Biochemist: The target is MT0489, an uncharacterized helix-turn-helix transcriptional regulator from Mycobacterium tuberculosis, and the binder is a 76-residue minibinder.

Target sequence: MAERIPAVTVKTDGRKRRWHQHKVERRNELVDGTIEAIRRHGRFLSMDEIAAEIGVSKTVLYRYFVDKNDLTTAVMMRFTQTTLIPNMIAALSADMDGFELTREIIRVYVETVAAQPEPYRFVMANSSASKSKVIADSERIIARMLAVMLRRRMQEAGMDTGGVEPWAYLIVGGVQLATHSWMSDPRMSSDELIDYLTMLSWSALCGIVEAGGSLEKFREQPHPSPIVPAWGQV

Starting binder: MEIIPVEFDGEAHLIIATDDGKFINISLEEFLKNHAEQKGIDLDELIEELEKSGLLNKDGQQDLDDIKVLAEKLLD

Backbone model:
């Protein structure tokens, strides 16, 4: 079956656009209040406790959010829209190249998530199904931006770009999972994490460049084991 | 110029990869408003033109691929 991109509503009547805009503004205020409530009291707040902390009735909160899963999704999307995506846009747009750019992109991601962990903690506490979709949606946006950047740079260098999508998804998914695993049980500094993630990502990119991005070249070149005596070369 | 259509909490946005290697994020509504201003018409007039041309559905429901096509045509 073909996967379809979800439809969005475009408000075409000026009165409907104005009413929609006011409702969105109020909805965002409630989401921002929820993020602050999580910061003060932790991730296991009920809808009643959230309403009390924000200073609104439960009825008001349910006017904007069908249930806690709806609010959870809105919290993560608010963080994605207002913090994560703008920071990633700045990192991907940085006037750097090569290793420095790779490290900067990874550093900005790790530091952005570590500085405001509440949206992610709330998502992880509240639903496996909601958690899976909302995290995948933000990863997809970042991976698409990275794929566009990789395609441009590799095309400018005359390389094959057939792999940019799977490479971008692998890097973004791996960095995301490693960062969130690290935040749950930190066993190294954030600088060490950033350096380890950069080591893997940069080494992979260098290997890709060695083959000119070409799957054909990659299949034809030798793949010797590294010179590590315990790893199969004595 | 490449365009990544995205949805944030039910609202359409465009992440635009500009030719100088940078990215910008703009809501679809603000994008259309800016285009209408450049044409010297109001947003309602632009929406009516887009509905007549078939780039916007009259029911207001668009998938993200259609929004990408719309944005590409307006930037062209």

Where does it sit?

Structural biologist: Its strands lie against the target's helices, while a loop and a helix meet the target's N-terminal region. All structures and binding outcomes here are computed predictions, not measurements.

Biochemist: What does the first round, I4V, do?

Structural biologist: It is predicted to bind worse than the start. In the binder's first strand, Ile4 rests against target Arg144 and Met145. Valine, a carbon shorter, keeps only Arg144, so lost hydrophobic contact may be the cost.

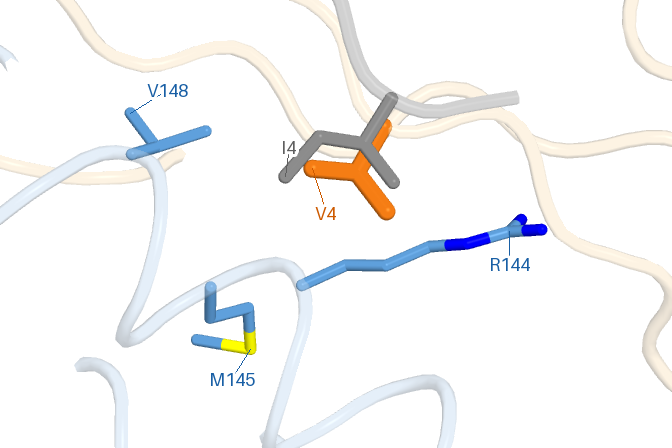
I4V beside target Arg144, Met145 and Val148, with the old side chain gray, the new one orange and target residues blue. Throughout, dashed lines are the polar contacts of just the one model drawn; the description keeps to bonds found in a majority of the models.

Biochemist: And D44E?

Structural biologist: The prediction is about level, so the starting design stays. Binder Asp44, in the second helix, forms a salt bridge with target Arg17. The longer glutamate loses it and only grazes target Lys11 and Thr12, suggesting that this bridge is dispensable.

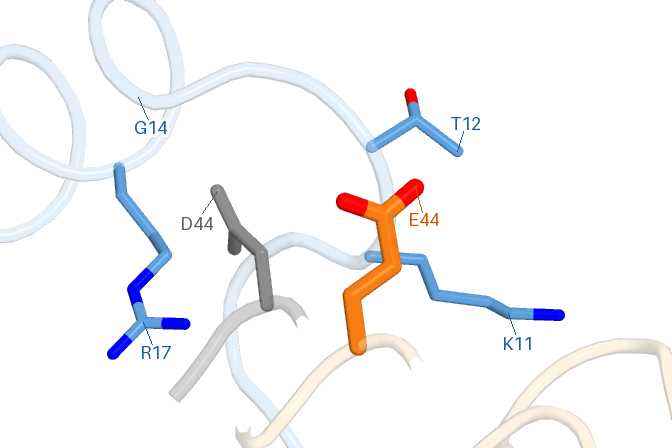
D44E with target Lys11, Thr12 and Arg17.

Biochemist: How does I4F fare?

Structural biologist: It scores below the start. Phenylalanine meets target Arg144 and Met145 just as isoleucine does, so the local contacts don't explain the drop. Farther along the strand, binder Phe8 loses target Met77, perhaps because the bulky ring changes how the strand sits.

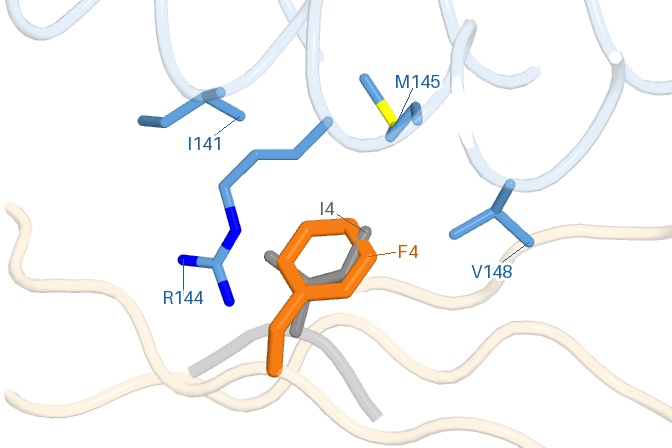
I4F among target Ile141, Arg144, Met145 and Val148.

Biochemist: What about N25F?

Structural biologist: It is predicted to boost binding and becomes the best design so far. Binder Asn25, in the third strand, hardly reaches target Ile85 and Ile89, whereas phenylalanine settles against target Ile85 and Ile141. Binder Ile15 also gains contact with that Ile141. A nonpolar ring probably covers this greasy patch better than a small polar amide can.

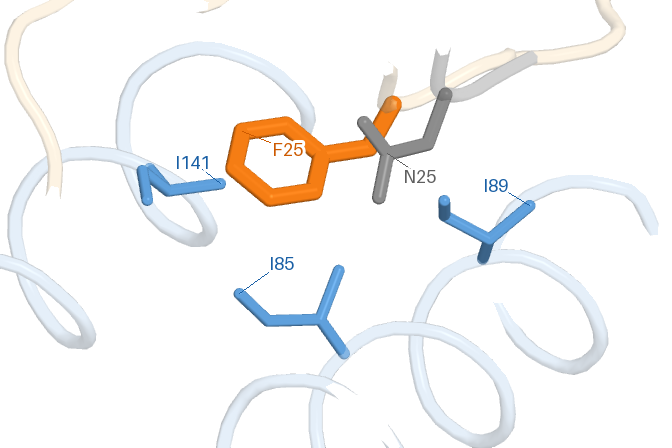
N25F with target Ile85, Ile89 and Ile141.

Biochemist: With that carried forward, what does G21E do?

Structural biologist: Predicted binding hardly changes, and glycine stays. At this third-strand position it only brushes the target. Glutamate makes a salt bridge with target Arg153 but also approaches target Glu156, so attraction and repulsion may cancel.

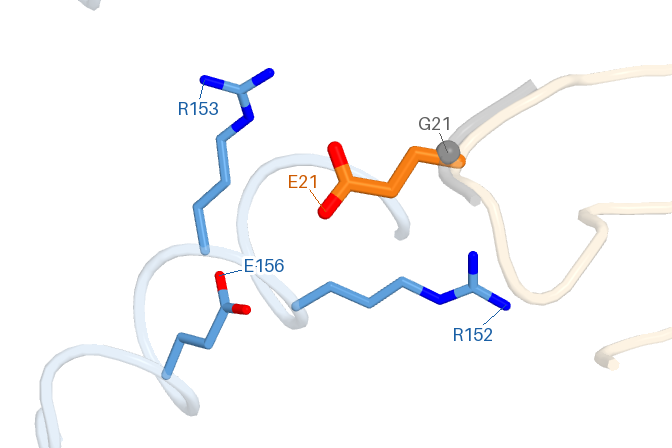
G21E near target Arg152, Arg153 and Glu156.

Biochemist: What happens with E2V+D9R+K22H+Q62W?

Structural biologist: It comes out far behind in the prediction. Binder Val2 loses the salt bridges Glu2 makes with target Arg151 and Arg152. In a binder loop, Arg9 pairs with target Asp70 but nears the positive target Arg27. Binder His22 leans on target Ser93, and binder Trp62 touches target Val8 without the former backbone hydrogen bond. Lost polar pairing and charge repulsion could each hurt, but no mutation is isolated.

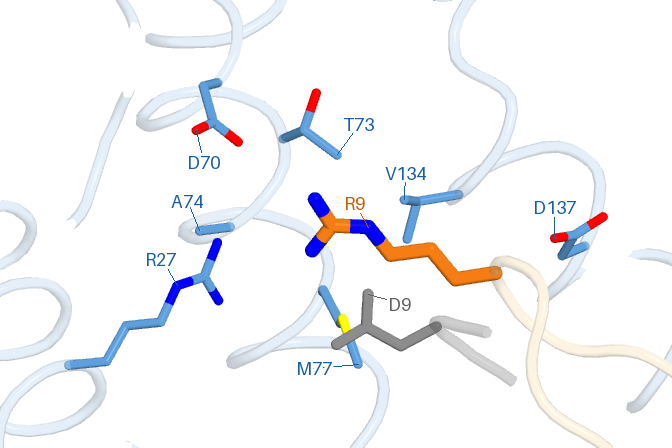
D9R with target Arg27, Asp70, Thr73, Met77 and Asp137.

Biochemist: And the round with D63I?

Structural biologist: It scores about even with the best design so far and isn't kept. Binder Asp63, in a loop, skims target Ile5 and Ala7. Isoleucine reaches target Ala2 instead, but that small nonpolar contact brings no evident benefit.

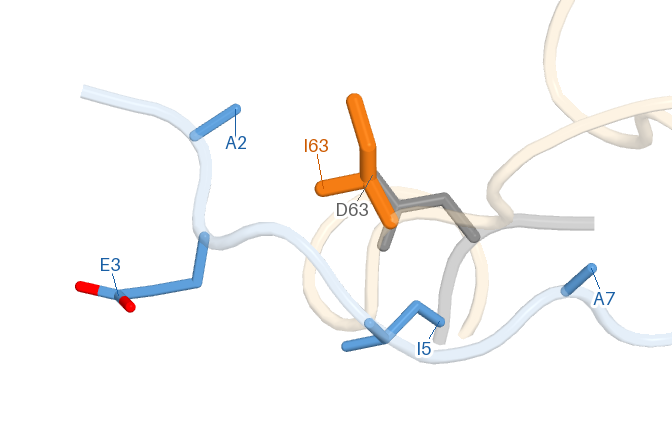
D63I beside target Ala2, Glu3, Ile5 and Ala7.

Biochemist: How about E2D+V6I+F8I+I15F?

Structural biologist: The predicted effect is strongly negative. Binder Phe8 spans target Met77, Thr80, Gln81 and Ile141, and isoleucine retains only Ile141. Binder Asp2 keeps the bridge to target Arg152 but loses Arg151 and Val148. Binder Ile6 stays peripheral, while binder Phe15 contacts target Met145 and Val148 as binder Phe23 loses them. A stripped patch and competing rings are plausible causes, though they can't be separated here.

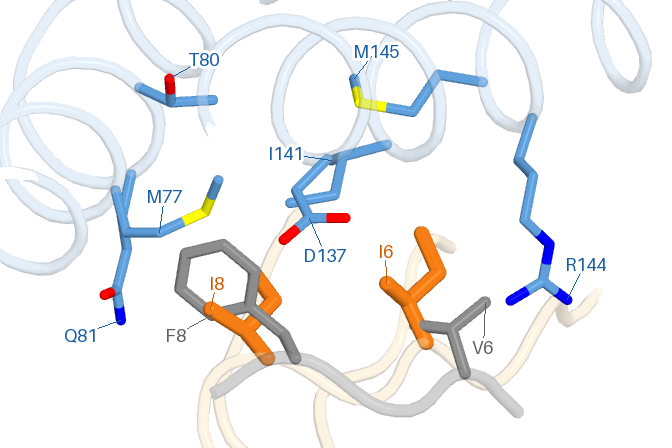
F8I+V6I with target Met77, Thr80, Gln81, Ile141 and Arg144.

Biochemist: What does D63T give?

Structural biologist: It is predicted to bind slightly better and is carried forward. Threonine contacts target Ala2, where aspartate only skims Ile5 and Ala7. The pose also shifts, bringing binder Glu7 and Ala12 against target Ile5. Isoleucine reaches that same Ala2 and removes the same charge without a gain, so the small polar side chain may help through the altered pose.

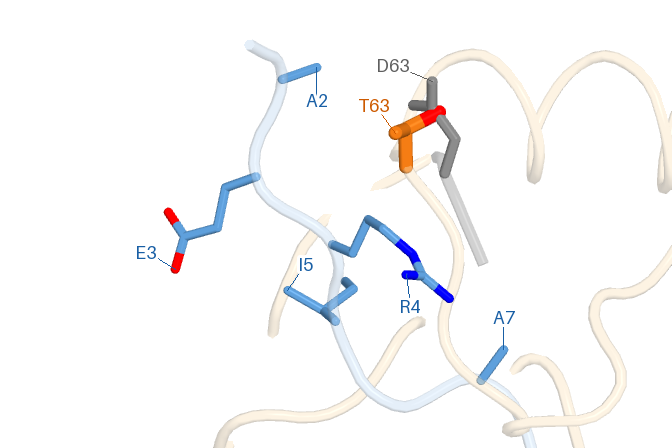
D63T near target Ala2, Glu3, Arg4 and Ile5.

Biochemist: And D44M?

Structural biologist: The predicted effect is neutral, so aspartate stays. By now binder Asp44 forms salt bridges with target Lys11 and Arg17. Methionine trades them for packing against target Thr12 and Arg17. Charge again seems optional here, perhaps because water competes for such pairs.

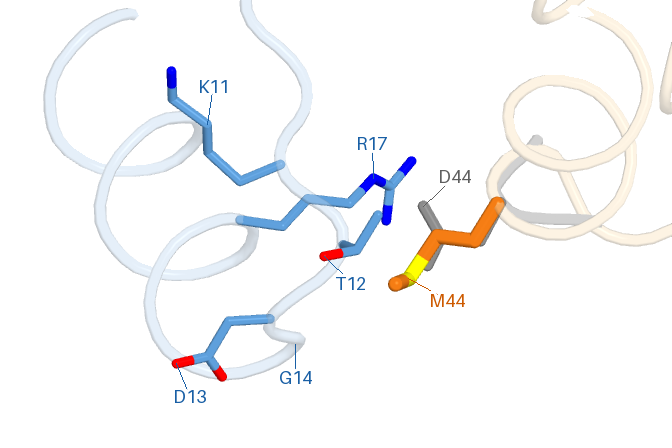
D44M with target Lys11, Thr12 and Arg17.

Biochemist: How does A17E turn out?

Structural biologist: It is predicted to diminish binding. Binder Ala17, in the second strand, hydrogen-bonds through its backbone to target Arg152. Glutamate replaces that with a salt bridge and touches target Val148. However, binder Thr18 loses its backbone bond to target Arg152, and binder Glu2 its bridge to target Arg151. The new charge may disrupt more than it adds.

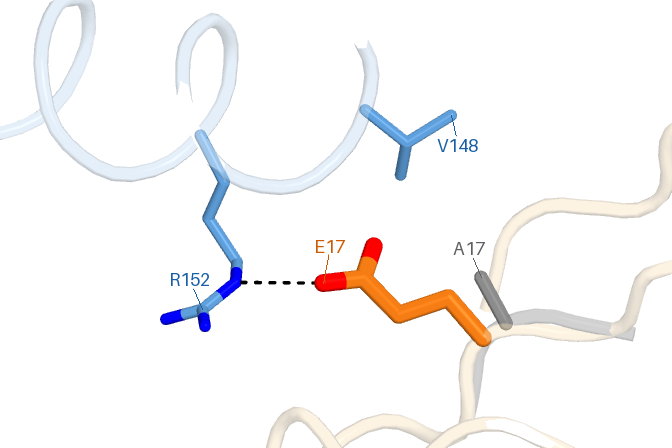
A17E beside target Val148 and Arg152.

Biochemist: What about A17Y+F25V+L28F+L64F?

Structural biologist: It roughly ties in the prediction and isn't adopted. Binder Tyr17 preserves the backbone bond to target Arg152 and adds packing there and on Val148 and Met149. Binder Val25 exchanges target Ile85 and Ile141 for Ile89. In a shifted pose, binder Phe28 meets target Val10 instead of Ala7, and binder Phe64 reaches target Pro6 and Val8. Gains and losses may offset each other.

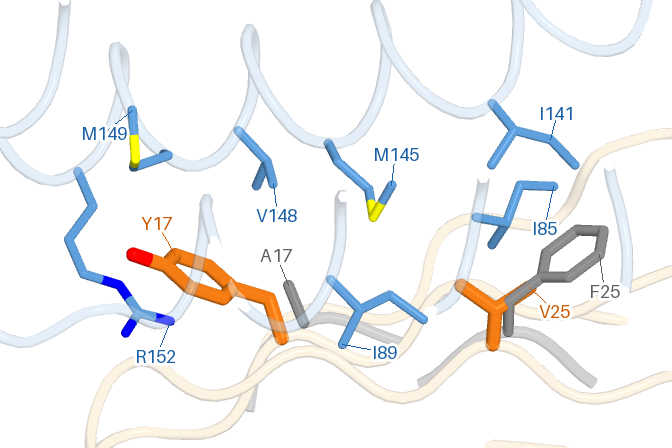
A17Y+F25V with target Ile85, Ile89, Ile141, Val148, Met149 and Arg152.

Biochemist: And M1P+D9S+L43K+D66E?

Structural biologist: It comes out slightly ahead in the prediction and becomes the best design so far. Binder Ser9 keeps aspartate's contact with target Met77 and adds a backbone hydrogen bond to target Asp137. Removing a negative charge may ease that approach. Binder Pro1, Lys43 and Glu66 make no lasting target contact, which makes serine a tempting explanation, but the gain belongs to the whole set.

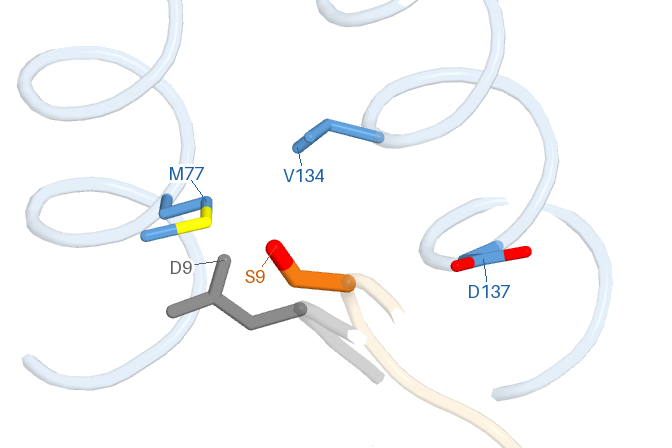
D9S with target Met77, Val134 and Asp137.

Biochemist: What does E2W do on that background?

Structural biologist: It is predicted to bind far worse. Binder Glu2, in the first strand, pairs with target Arg151 and Arg152. Tryptophan lies against target Val148 and Arg151 but cannot balance the positive charge, and binder Ser9 loses its bond to target Asp137. This end of the site appears to need an acid more than extra nonpolar surface.

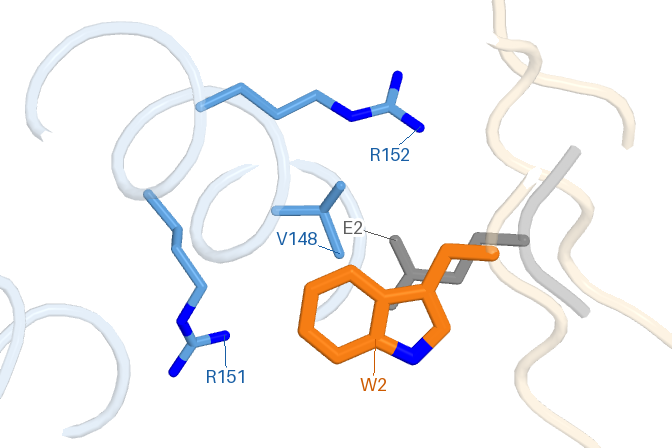
E2W beside target Val148, Arg151 and Arg152.

Biochemist: How about F23V?

Structural biologist: It scores far below the best design so far. From the third strand, binder Phe23 covers target Ile89, Leu92, Met145 and Val148. Valine retains only Met145, and a backbone hydrogen bond to target Ser93 doesn't make up the difference. The small branched side chain probably leaves this hydrophobic hollow underfilled.

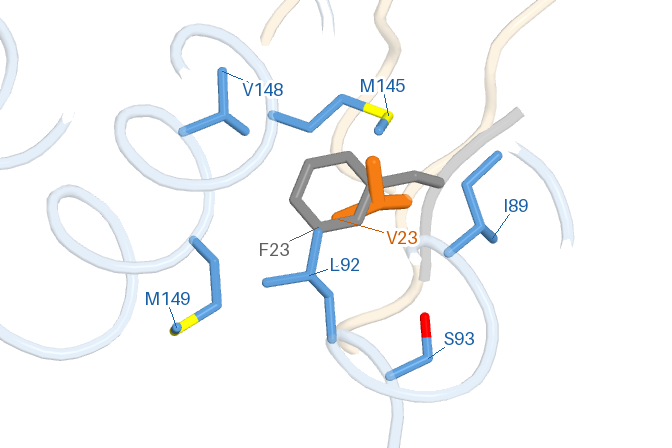
F23V among target Ile89, Leu92, Ser93, Met145 and Val148.

Biochemist: And T18Y?

Structural biologist: Predicted binding is essentially unchanged, and threonine stays. This second-strand position hydrogen-bonds to target Arg152 through its backbone, which tyrosine does too. That likely explains why such a different side chain matters so little.

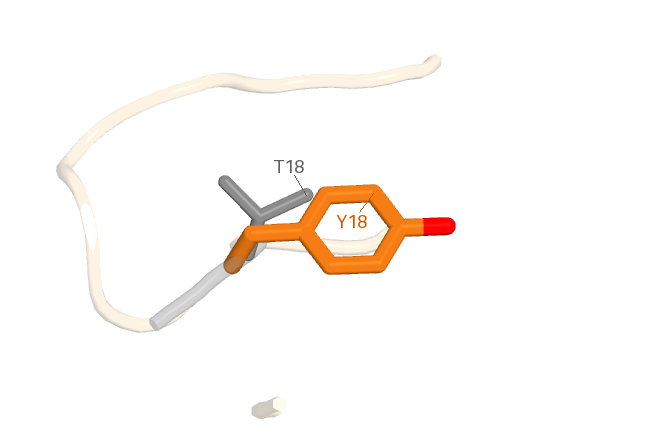
T18Y, with no target residue near enough to be drawn.

Biochemist: What comes of F25L?

Structural biologist: It scores about the same, so phenylalanine is retained. Leucine reaches the same target residues, Ile85 and Ile141. The position seems to need a sizeable hydrophobic group, which doesn't have to be aromatic.

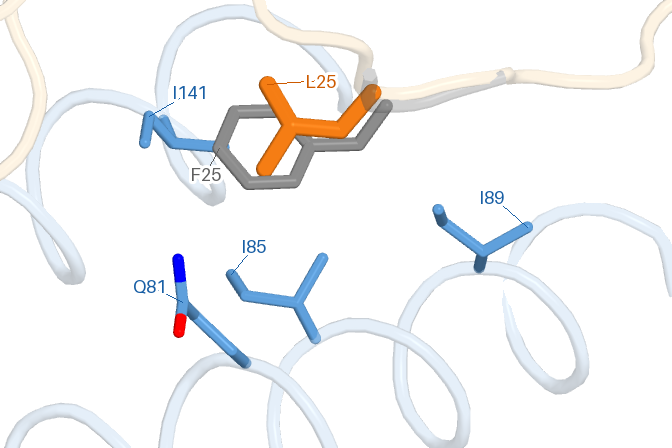
F25L with target Gln81, Ile85, Ile89 and Ile141.

Biochemist: What does A17E do in the present background?

Structural biologist: It is predicted to diminish binding sharply. Glutamate again swaps alanine's backbone bond for a salt bridge to target Arg152, now also touching target Ala94. Binder Glu2 loses its bridges to target Arg151 and Arg152 alike. The acids may be competing for one basic patch, and the fuller displacement of binder Glu2 would fit the larger penalty.

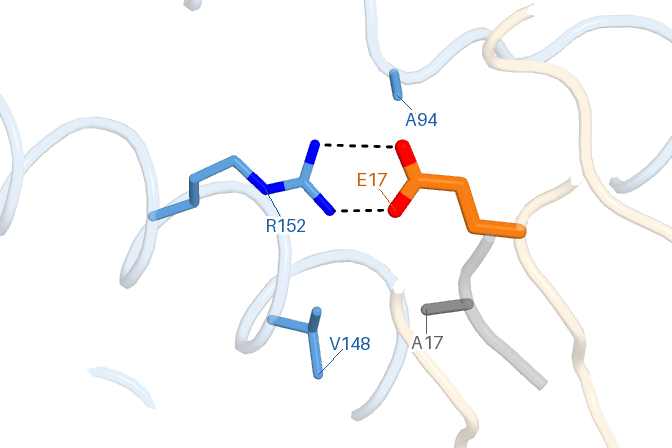
A17E near target Ala94, Val148 and Arg152.

Biochemist: And P5N+L28M+K58M+Q61Y?

Structural biologist: It falls far behind in the prediction. Beforehand, binder Gln61 lies against target Arg4 and Pro6, with a backbone hydrogen bond to that arginine, and binder Leu28 contacts target Ala7. Binder Pro5 and Lys58 are marginal to the interface. The mutant can't be placed reliably on the target, so there are no trustworthy new contacts to explain the loss.

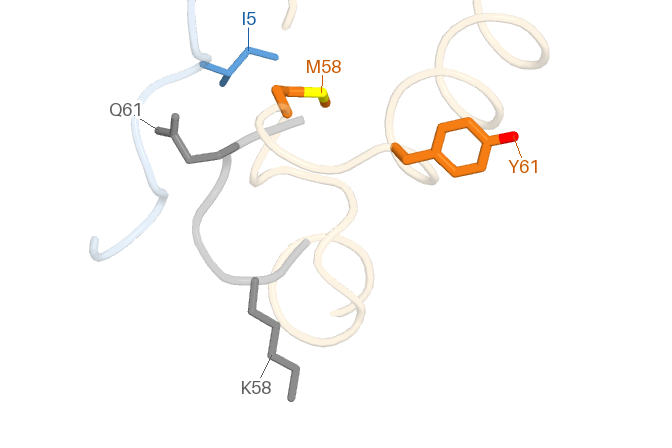
Q61Y+K58M with target Ile5, the old binder laid onto the new pose.

Biochemist: Which design is best overall?

Structural biologist: The one carrying M1P+D9S+N25F+L43K+D63T+D66E. It is predicted to bind far better than the start, and its interface is modelled with confidence.

Final binder: PEIIPVEFSGEAHLIIATDDGKFIFISLEEFLKNHAEQKGIDKDELIEELEKSGLLNKDGQQTLDEIKVLAEKLLD

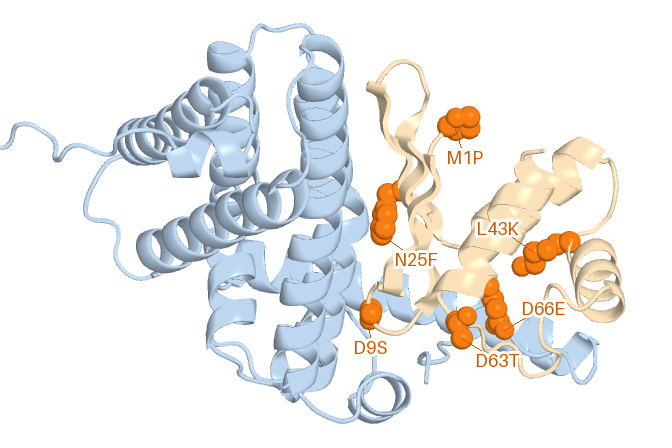
The final complex, with the target pale blue, the binder pale orange and side chains that differ from the start as orange spheres.

Biochemist: So what does this target want from a binder?

Structural biologist: The predictions favor a broad hydrophobic face against its helices. Binder Phe23 should stay large to cover target Ile89, Leu92, Met145 and Val148, and binder position 25 suits phenylalanine or leucine against target Ile85 and Ile141. Binder Phe8 and Ile15 complete that face, though neither is changed alone. At binder position 4, isoleucine is preferred to valine or phenylalanine.

Beside that face, they favor binder Glu2 paired with target Arg151 and Arg152, with the backbone of binder positions 17 and 18 also holding that Arg152. Threonine at binder position 63, by the target's N-terminus, offers a slight predicted gain, and serine at 9 may help. Binder positions 18 and 44 tolerate the substitutions tried. The changes to avoid are shrinking binder Phe23, trading binder Glu2 for a hydrophobic residue, and placing a rival acid at binder position 17.